# Reading a binder interface on a STAS/SEC14 domain-containing protein, edit by edit

The target is a STAS/SEC14 domain-containing protein from Chloroflexota.

Target sequence: MATITLIDNQYVTLWFHEETGIVHHVYRLGIGGDYLKEALMRGTDCLIERRAFKWLSDNRAIEGVTDEEAKWIDEVWLPRTMAAGWKYWALVVPESVAGRMNMIQFVESFANQGVTVRVFTDPDKAMDWLINVDKRA

Starting binder sequence: SLQERYEKLYREAEEGGDPRELFKIADKLWKETLPEYEKAAESESPEGKKRAKELFELLKKINAVEMELEKRIAEMQ

Predicted complex (target, then binder):
Amino acid sequence: MATITLIDNQYVTLWFHEETGIVHHVYRLGIGGDYLKEALMRGTDCLIERRAFKWLSDNRAIEGVTDEEAKWIDEVWLPRTMAAGWKYWALVVPESVAGRMNMIQFVESFANQGVTVRVFTDPDKAMDWLINVDKRA
Amino acid sequence: SLQERYEKLYREAEEGGDPRELFKIADKLWKETLPEYEKAAESESPEGKKRAKELFELLKKINAVEMELEKRIAEMQ
């Protein structure tokens, strides 16, 4: 029913969708640095606070991350987010070539940690998948 | 096939083809391969899972060619 806006700035909007239990971000052109780290950590804190385990990443606008940022994601953010109980990741694919490269690396890394990952071009299909992914069991 | 189109793209890039034209071809191929991956990833069968893995590997290869072509285009400026 309710959608809670957790962050809304020039580079990212982050929501929590209460009815479906989904953390959801949309990046905009120029996202990176502290804005990226803040959005990721706030989303993870939301997983903990709400006992949620589903995340929709709309990464169409990201132009990649630096090596330092990728290292931080793998070494700081990911362990915390796995400990939060994260299970399902729907990724809407970046449009830039560098963003696609980072996507590939993270898809492989997160799947190796046990996250169920799916990649989409359409954010509506990504949302539909997340809503329904654990219902067929 | 998508694989044959990738192999042709790869050869033309190695042979010094026009990086701007090859990038357009690579980007189109990547965008055509992704929906096939999405479709295969919906399957729960072993055949579908295997196909999804093959298509993901193909996406990686195409992306590597795109990265190389972008570098060549940037160096032309």

All structures and binding outcomes described here are computed predictions; none has been measured.

## Helix 2 and helix 3 against the target

If you tried L34F/A41G in the binder, what outcome for binding would you anticipate? Essentially no change is predicted, so the parent sequence stays as it is. Both residues are on the binder's helix 2. L34 packs against the target's V93 and T121; F34 keeps T121, gives up V93 and reaches V119 and F120 instead. A41 rests on the target's R118, while G41 meets the same residue through a backbone hydrogen bond. Elsewhere, the binder's D27 loses its salt bridge with R100 and N63 gains a hydrogen bond to it. Perhaps these exchanges roughly cancel, since a larger hydrophobic side chain still finds hydrophobic company here.

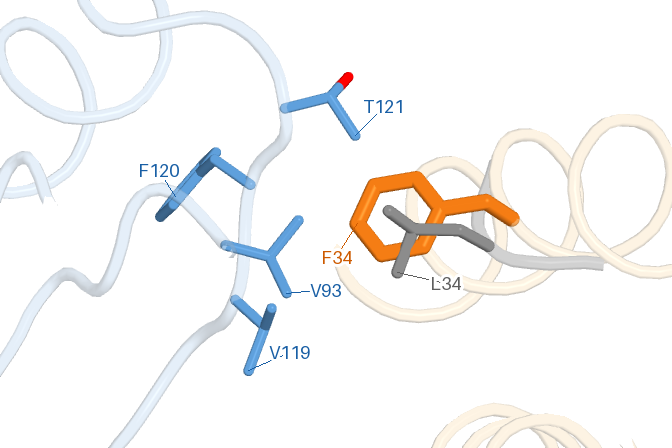
Close-up of L34F, with the old side chain in gray, the new one in orange and the target's V93, V119, F120 and T121 in blue. In every panel, a dashed line is a polar contact in that particular model; the discussion ignores those that don't recur across predictions.

Does E66W/M67Y compromise recognition of the target? Yes, recognition is predicted to be severely compromised, and the edit is dropped. These neighbors are on the binder's helix 3. E66 packs on the target's V97 and forms a salt bridge with R100; W66 still touches both but has no charge to offer the arginine. Y67 keeps M67's contacts with V97 and M101. The binder's N63 also loses its hydrogen bond to the V97 backbone and its packing on R100. The missing charge pair is a likely contributor, though the two edits were not separated.

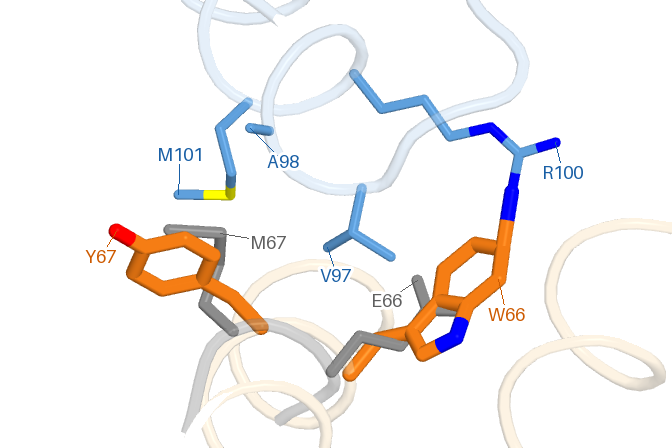
Close-up of E66W and M67Y beside the target's V97, A98, R100 and M101.

Is E38Q/E70I deleterious to binding of the target? Yes, strongly deleterious by prediction, so the parent sequence is unchanged. In the parent, E38 on helix 2 packs against the target's F120 and hydrogen-bonds to the backbone of T121, while E70 on helix 3 packs on V97. The edited complex has no reliable predicted arrangement, so the new contacts cannot be described. Glutamine is close to glutamate in size but lacks its negative charge, which may matter at position 38; the change at 70 could equally be involved.

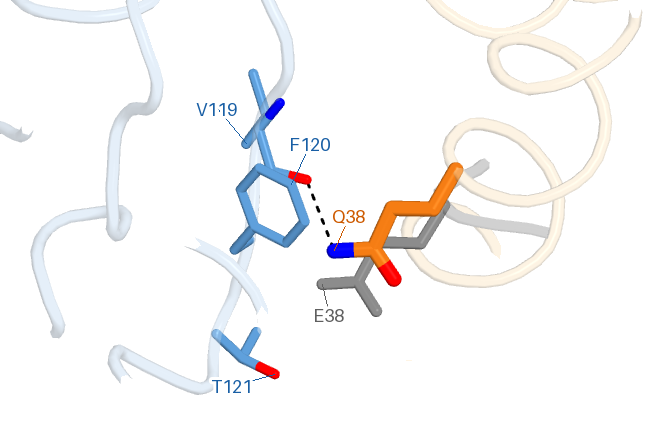
Close-up of E38Q with the target's V119, F120 and T121.

Is Y37I/E38K likely to be harmful to binding? Yes, likely very harmful, according to the prediction, and the edit is not kept. Y37, on helix 2, packs against the target's V119, and E38 next to it holds F120 and the T121 backbone. Again the prediction settles on no trustworthy placement for the edited binder. K38 reverses the charge of E38 in a neighborhood that includes the target's R118 and K125, so repulsion is a reasonable inference. The loss of the tyrosine ring may also contribute.

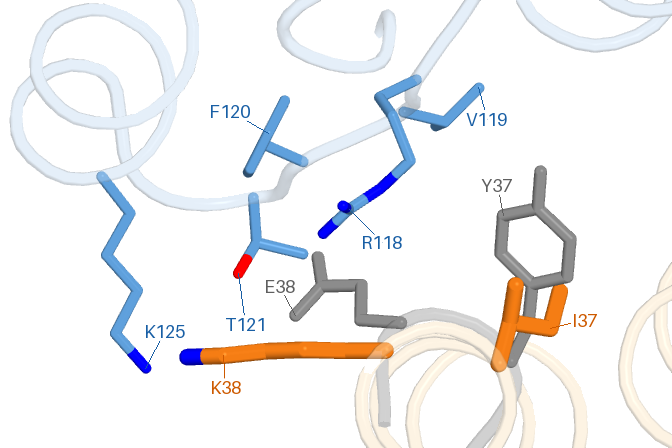
Close-up of Y37I and E38K, with the variant laid onto the earlier design's pose and the target's R118, V119, F120, T121 and K125 shown.

Does K31R/N63D improve binding to the target? No, it is predicted to make binding much worse, and the parent sequence carries on. K31, on helix 2, sits near the target's R100, a meeting of like charges; R31 only grazes T121. On helix 3, N63 uses its side chain to hydrogen-bond to the V97 backbone and also packs on R100, M101 and I104. D63 gains a salt bridge with R100 but loses the V97 bond and the I104 contact. The added charge pair apparently does not make up for what asparagine was doing, although K31R is also in play.

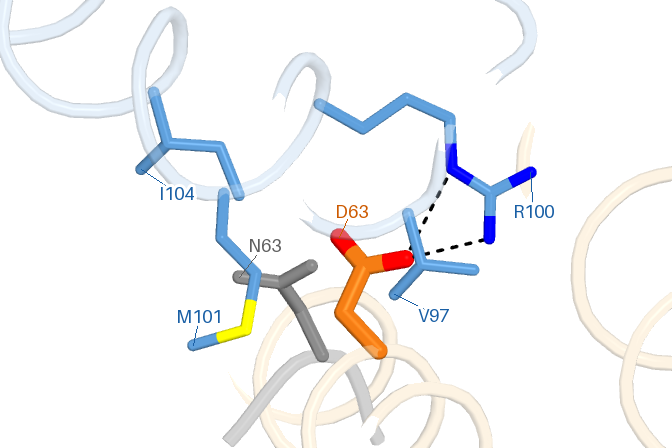
Close-up of N63D with the target's V97, R100, M101 and I104.

If you tried E42I/E57R in the binder, what outcome for binding would you anticipate? A decline is predicted, and the edit is set aside. E42, on helix 2, has only a marginal contact with the target's R118, and E57, on helix 3, lies near E108, another like-charge meeting. Replacing E57 with arginine might look like a way to turn repulsion into attraction, yet neither I42 nor R57 settles into a lasting contact with the target. The contacts do not explain the decline.

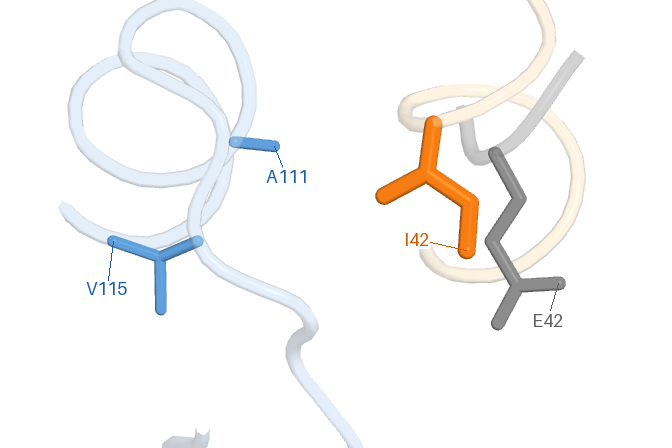
Close-up of E42I, with the old binder laid onto the new pose and the target's A111 and V115 shown.

## Position 30 and its surroundings

Does W30F/K49R compromise recognition of the target? No, recognition is predicted to improve, and both edits are carried forward: the parent sequence now has F30 and R49. W30, on helix 2, packs on the target's V93 and R100. F30 is a smaller aromatic residue that keeps the R100 contact and gives up V93. Position 49, on helix 3, has no lasting contact with the target before or after. Since the visible contacts shrink rather than grow, they do not explain the gain, and its source cannot be assigned to either edit.

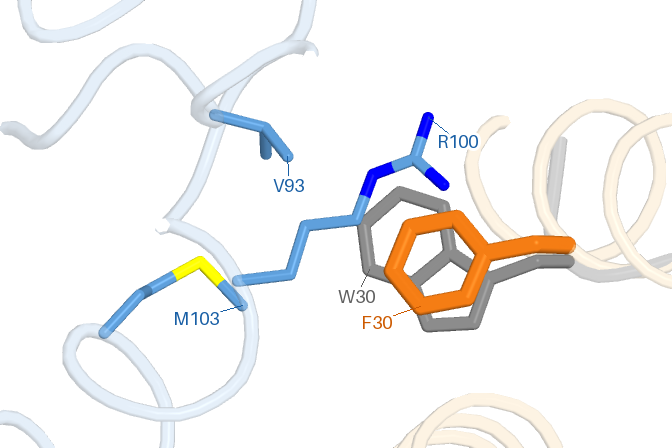
Close-up of W30F with the target's V93, R100 and M103.

Is L34I/E38K deleterious to binding of the target? Yes, the prediction is strongly deleterious, so F30 and R49 remain the latest changes in the parent sequence. L34 packs on the target's V93 and T121. E38 packs on F120 and T121 and hydrogen-bonds to T121, including its backbone. No dependable pose emerges for the edited pair, leaving their new contacts unknown. Isoleucine is still hydrophobic, whereas lysine reverses the charge at 38 close to the target's R118 and K125; the reversal is the more obvious suspect, but this step does not isolate it.

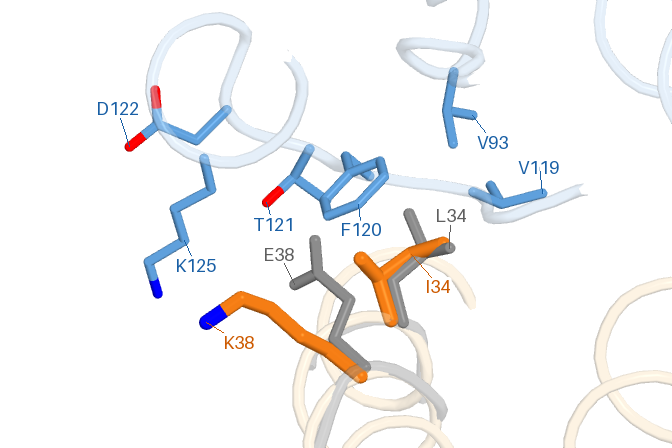
Close-up of L34I and E38K, with the variant laid onto the earlier design's pose and the target's V93, V119, F120, T121, D122 and K125 shown.

Is K24E/E44D likely to be harmful to binding? No, it is likely neutral by prediction, and the parent sequence is retained. K24 is on helix 2 and E44 in a loop of the binder. Neither has a steady contact with the target, and neither do their replacements. K24E reverses a charge, while E44D keeps the charge and shortens the side chain. With both positions away from the target, little change is what one would expect.

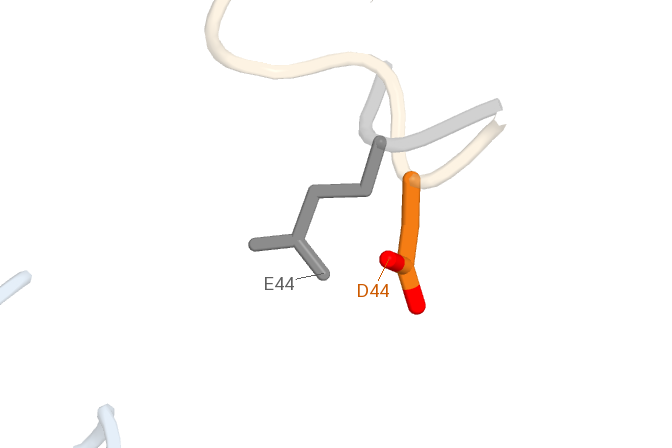
Close-up of E44D, where no target residue is close enough to be drawn.

## Position 63 and the core of helix 3

Does K61E/N63F improve binding to the target? No, it is predicted to make binding far worse, and the parent sequence stands. K61, on helix 3, makes no lasting contact with the target in either form. N63 hydrogen-bonds to the V97 backbone and packs on R100, M101 and I104. F63 packs on all those residues, V97 included, but cannot make the side-chain hydrogen bond. Nearby, the binder's F56 loses I104 and E70 loses V97. Extra hydrophobic surface seems a poor substitute for the polar group, with the caution that K61E came along.

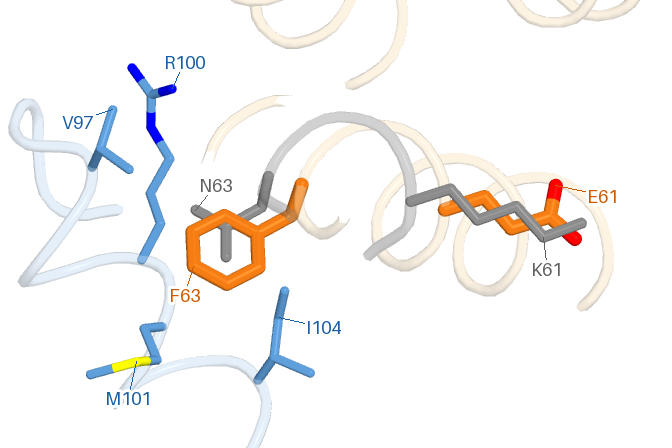
Close-up of K61E and N63F with the target's V97, R100, M101 and I104.

If you tried L59K/N63D in the binder, what outcome for binding would you anticipate? A large decline is predicted, and the edit is discarded. L59, on helix 3, has a slight contact with the target's I104; K59 shifts to an equally slight one with R100. D63 forms a salt bridge with R100 and still packs on M101, but loses the hydrogen bond to the V97 backbone, along with packing on R100 and I104. The binder's D27 also loses its salt bridge with R100. As an inference, a new charge pair at 63 is a bad trade for the V97 link, though L59K may add to the harm.

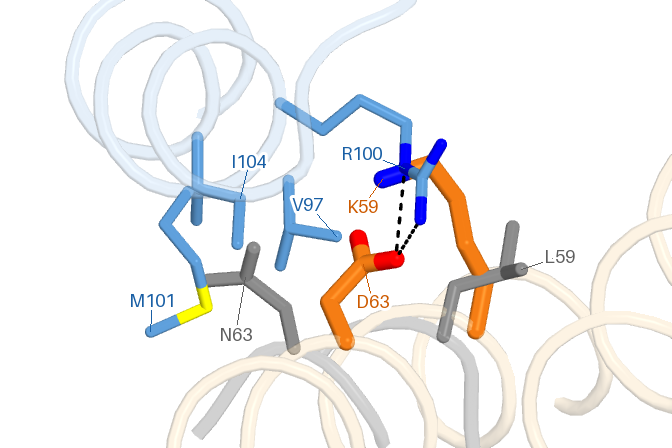
Close-up of L59K and N63D with the target's V97, R100, M101 and I104.

Does E66R/M67R compromise recognition of the target? Yes, recognition is predicted to be badly compromised, so the parent sequence keeps E66 and M67. E66 pairs its negative charge with the target's R100 and packs on V97; M67 packs on V97 and M101. The prediction offers no pose worth trusting for the two arginines. Still, the chemistry is suggestive: both replacements are positive, near a target arginine, so charge repulsion may replace attraction. M67R also removes a hydrophobic side chain from beside V97 and M101.

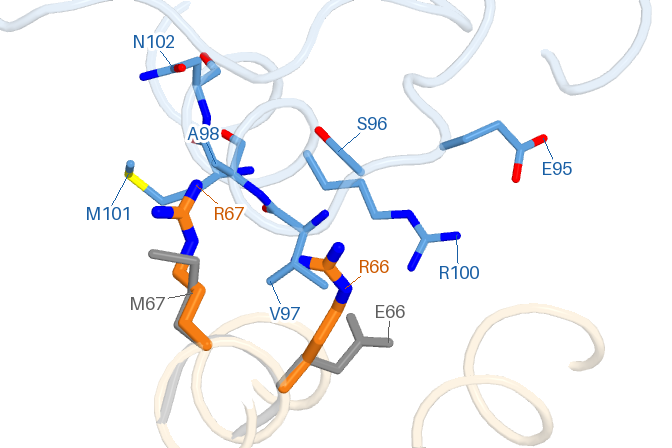
Close-up of E66R and M67R, with the variant laid onto the earlier design's pose and the target's E95, S96, V97, A98, R100, M101 and N102 shown.

## Charges and rings around R100

Is F30L/E38D deleterious to binding of the target? No, it is neutral by prediction, and the parent sequence keeps F30 and E38. L30 packs on the target's R100 just as F30 does. D38 is left with only slight contacts to R118, F120 and T121, without E38's hydrogen bonds. Elsewhere, the binder's D27 loses its salt bridge with R100, N63 exchanges packing on R100 for a hydrogen bond to it, and M67 gains A98. One reading is that aspartate is tolerated because it preserves the negative charge at 38.

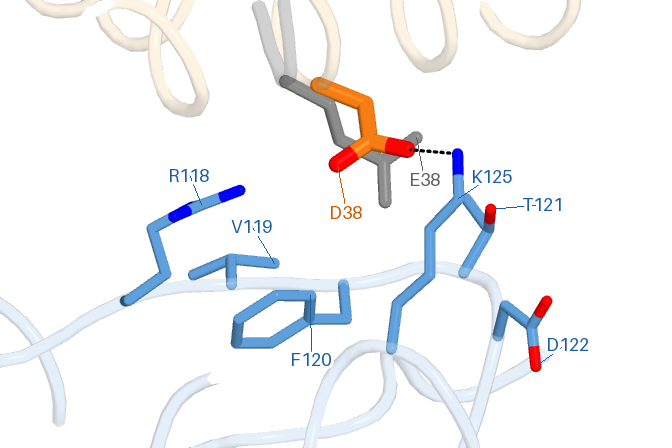
Close-up of E38D with the target's R118, V119, F120, T121, D122 and K125.

Is E66D/E70N likely to be harmful to binding? Yes, likely harmful, the prediction says, and the edit is not adopted. Both positions are on helix 3. D66 keeps what E66 had: packing on the target's V97 and a salt bridge with R100. E70 packs on V97, but N70 has no lasting contact with the target. The lost packing at 70 is the clearest visible difference and may explain the decline, although a subtler cost from shortening residue 66 cannot be excluded.

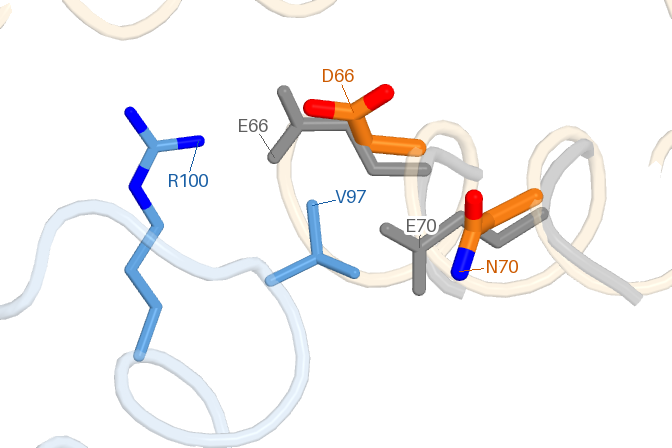
Close-up of E66D and E70N with the target's V97 and R100.

Does F56Y/E66Q improve binding to the target? No, it is predicted to make binding worse, and the parent sequence is kept. F56, on helix 3, packs on the target's I104, V107 and E108; Y56 retains only V107. Q66 still packs on V97, but a hydrogen bond to R100 takes the place of E66's salt bridge. The binder's N63 also loses M101 and I104, and K60 loses its packing on E108. Adding a polar hydroxyl beside the hydrophobic I104 and V107 may be unfavorable, but the uncharged residue at 66 could share the blame.

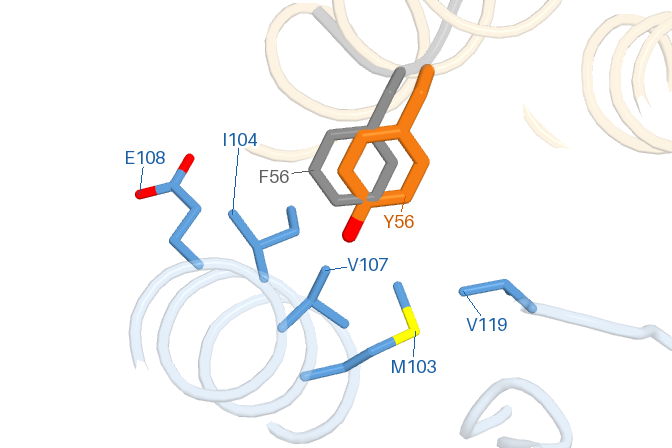
Close-up of F56Y with the target's M103, I104, V107, E108 and V119.

If you tried F30W/N63F in the binder, what outcome for binding would you anticipate? A steep decline is predicted, and the parent sequence is unaltered. W30 restores packing on the target's V93 while holding R100. F63 packs on V97, R100, M101 and I104 but has lost N63's hydrogen bond to the V97 backbone. Around them, the binder's F56 loses I104, E66 and M67 both lose V97, and A41 gains a backbone hydrogen bond to R118. More aromatic surface evidently does not guarantee a better fit; the lost polar link at 63 is a plausible factor.

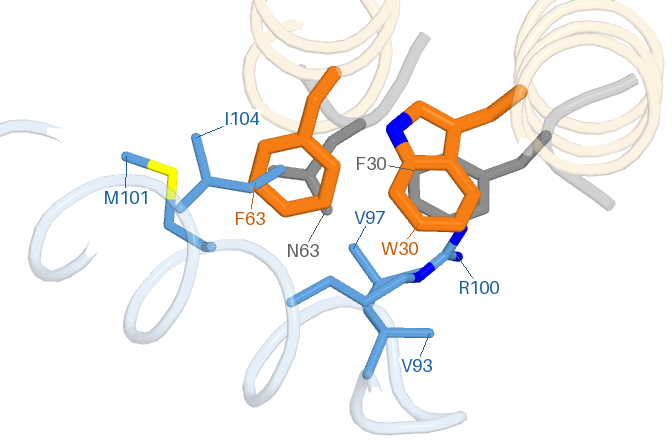
Close-up of F30W and N63F with the target's V93, V97, R100, M101 and I104.

## The strand side: R118 and V119

Does Y37N/A41W compromise recognition of the target? No, recognition is predicted to improve, and the parent sequence now carries N37 and W41 as well as F30 and R49. On helix 2, Y37 packs on the target's V119, and N37 merely brushes it. A41 and W41 both pack on R118, but tryptophan brings a much larger aromatic surface to the arginine. The binder's L34 also picks up V119, while D27 comes near E95, a like-charge contact. The bigger ring on R118 is a sensible candidate for the gain, though Y37N is not ruled out.

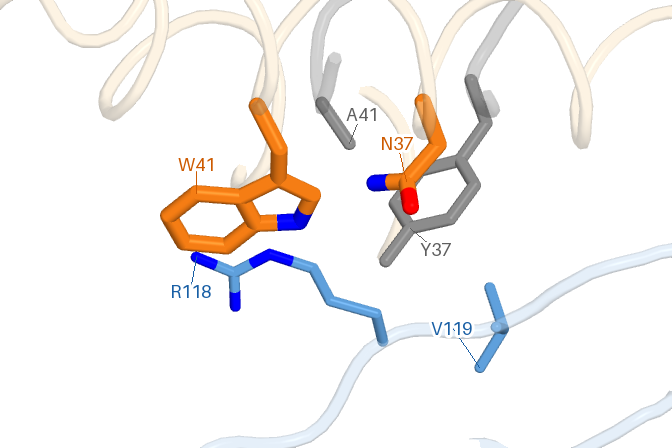
Close-up of Y37N and A41W with the target's R118 and V119.

Is K8R/L34F deleterious to binding of the target? Yes, deleterious by prediction, so the parent sequence keeps K8 and L34. K8 is on helix 1, and neither it nor R8 has a steady contact with the target. L34 packs on V93, V119 and T121, and F34 packs on the same residues. With the listed partners unchanged, the contacts do not explain the decline.

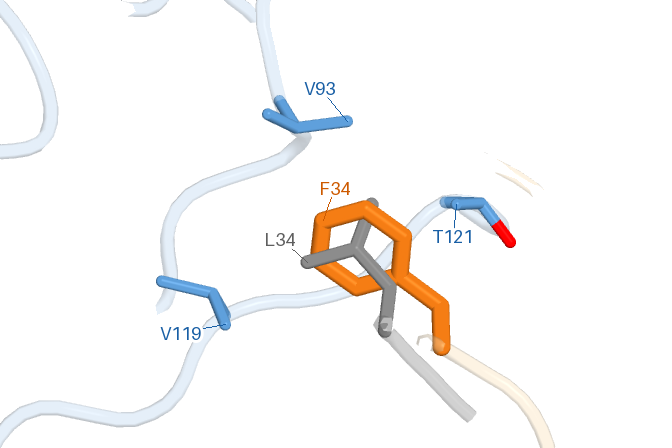
Close-up of L34F with the target's V93, V119 and T121.

Is N37S/F56N likely to be harmful to binding? Yes, likely very harmful, on the prediction, and the edit is rejected. N37 has little contact with the target's V119, and S37 has none that lasts. F56 packs on I104, V107 and E108, whereas N56 makes only faint contact with I104 and E108. The binder's F30 gains I104 but loses V93, N63 loses R100 and I104, and E42 gains a salt bridge with R118. Swapping a large hydrophobic ring for a small polar group at 56 is the likelier cause, though the edits were made together.

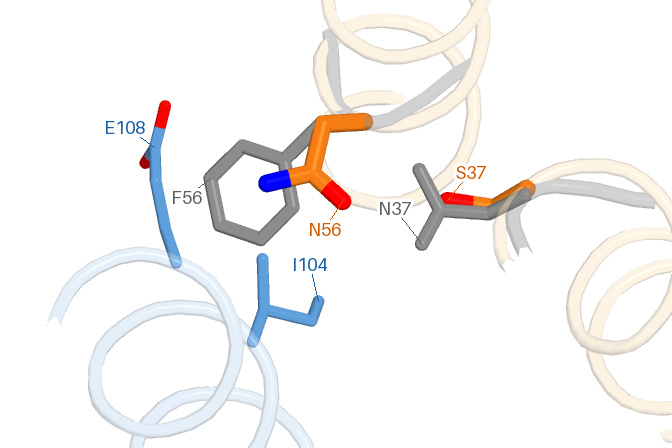
Close-up of N37S and F56N, with the old binder laid onto the new pose and the target's I104 and E108 shown.

## The whole interface

The best design overall is the parent sequence from the Y37N/A41W step. It differs from the start by W30F, Y37N, A41W and K49R, and is predicted to bind better than the starting design.

Final binder sequence: SLQERYEKLYREAEEGGDPRELFKIADKLFKETLPENEKAWESESPEGRKRAKELFELLKKINAVEMELEKRIAEMQ

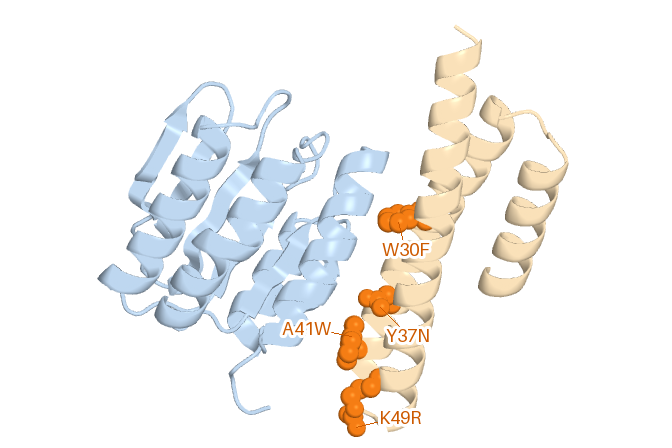
The whole final complex, with the target in pale blue, the binder in pale orange and the side chains that differ from the start as orange spheres.

## What this target wants from a binder

The predictions favor a binder whose helix 2 and helix 3 each mix hydrophobic packing with well-placed polar groups.

On helix 3, position 63 gives the most consistent lesson. Asparagine hydrogen-bonds to the target's V97 backbone, and every aspartate or phenylalanine tried there came with a large predicted loss, always beside a second edit. Position 66 favors glutamate, which pairs with R100; tryptophan, arginine, glutamine and even aspartate all appeared in weaker predicted designs. Position 56 favors phenylalanine against I104 and V107, rather than tyrosine or asparagine. M67 and E70 both pack on V97, and no replacement tried at either helped. K60 was never edited, but its salt bridge with E108 fits the target's charge.

On helix 2, position 38 appears to want a negative charge: aspartate was tolerated, while glutamine and lysine accompanied large predicted losses. Position 34 suits leucine; phenylalanine ranged from neutral to worse, and isoleucine was tried only alongside E38K. Position 41 can hold a tryptophan against R118, and position 30 a phenylalanine near R100, but both arrived in paired edits, so their individual value is unproven. D27, never edited, offers R100 another negative partner.

What to avoid follows from this: positive charge at 38 or 66, loss of the polar link at 63, and polar replacements at 56. It is also unwise to judge an edit by its new contacts alone, since some variants gained a salt bridge or more packing and were still predicted to bind much worse.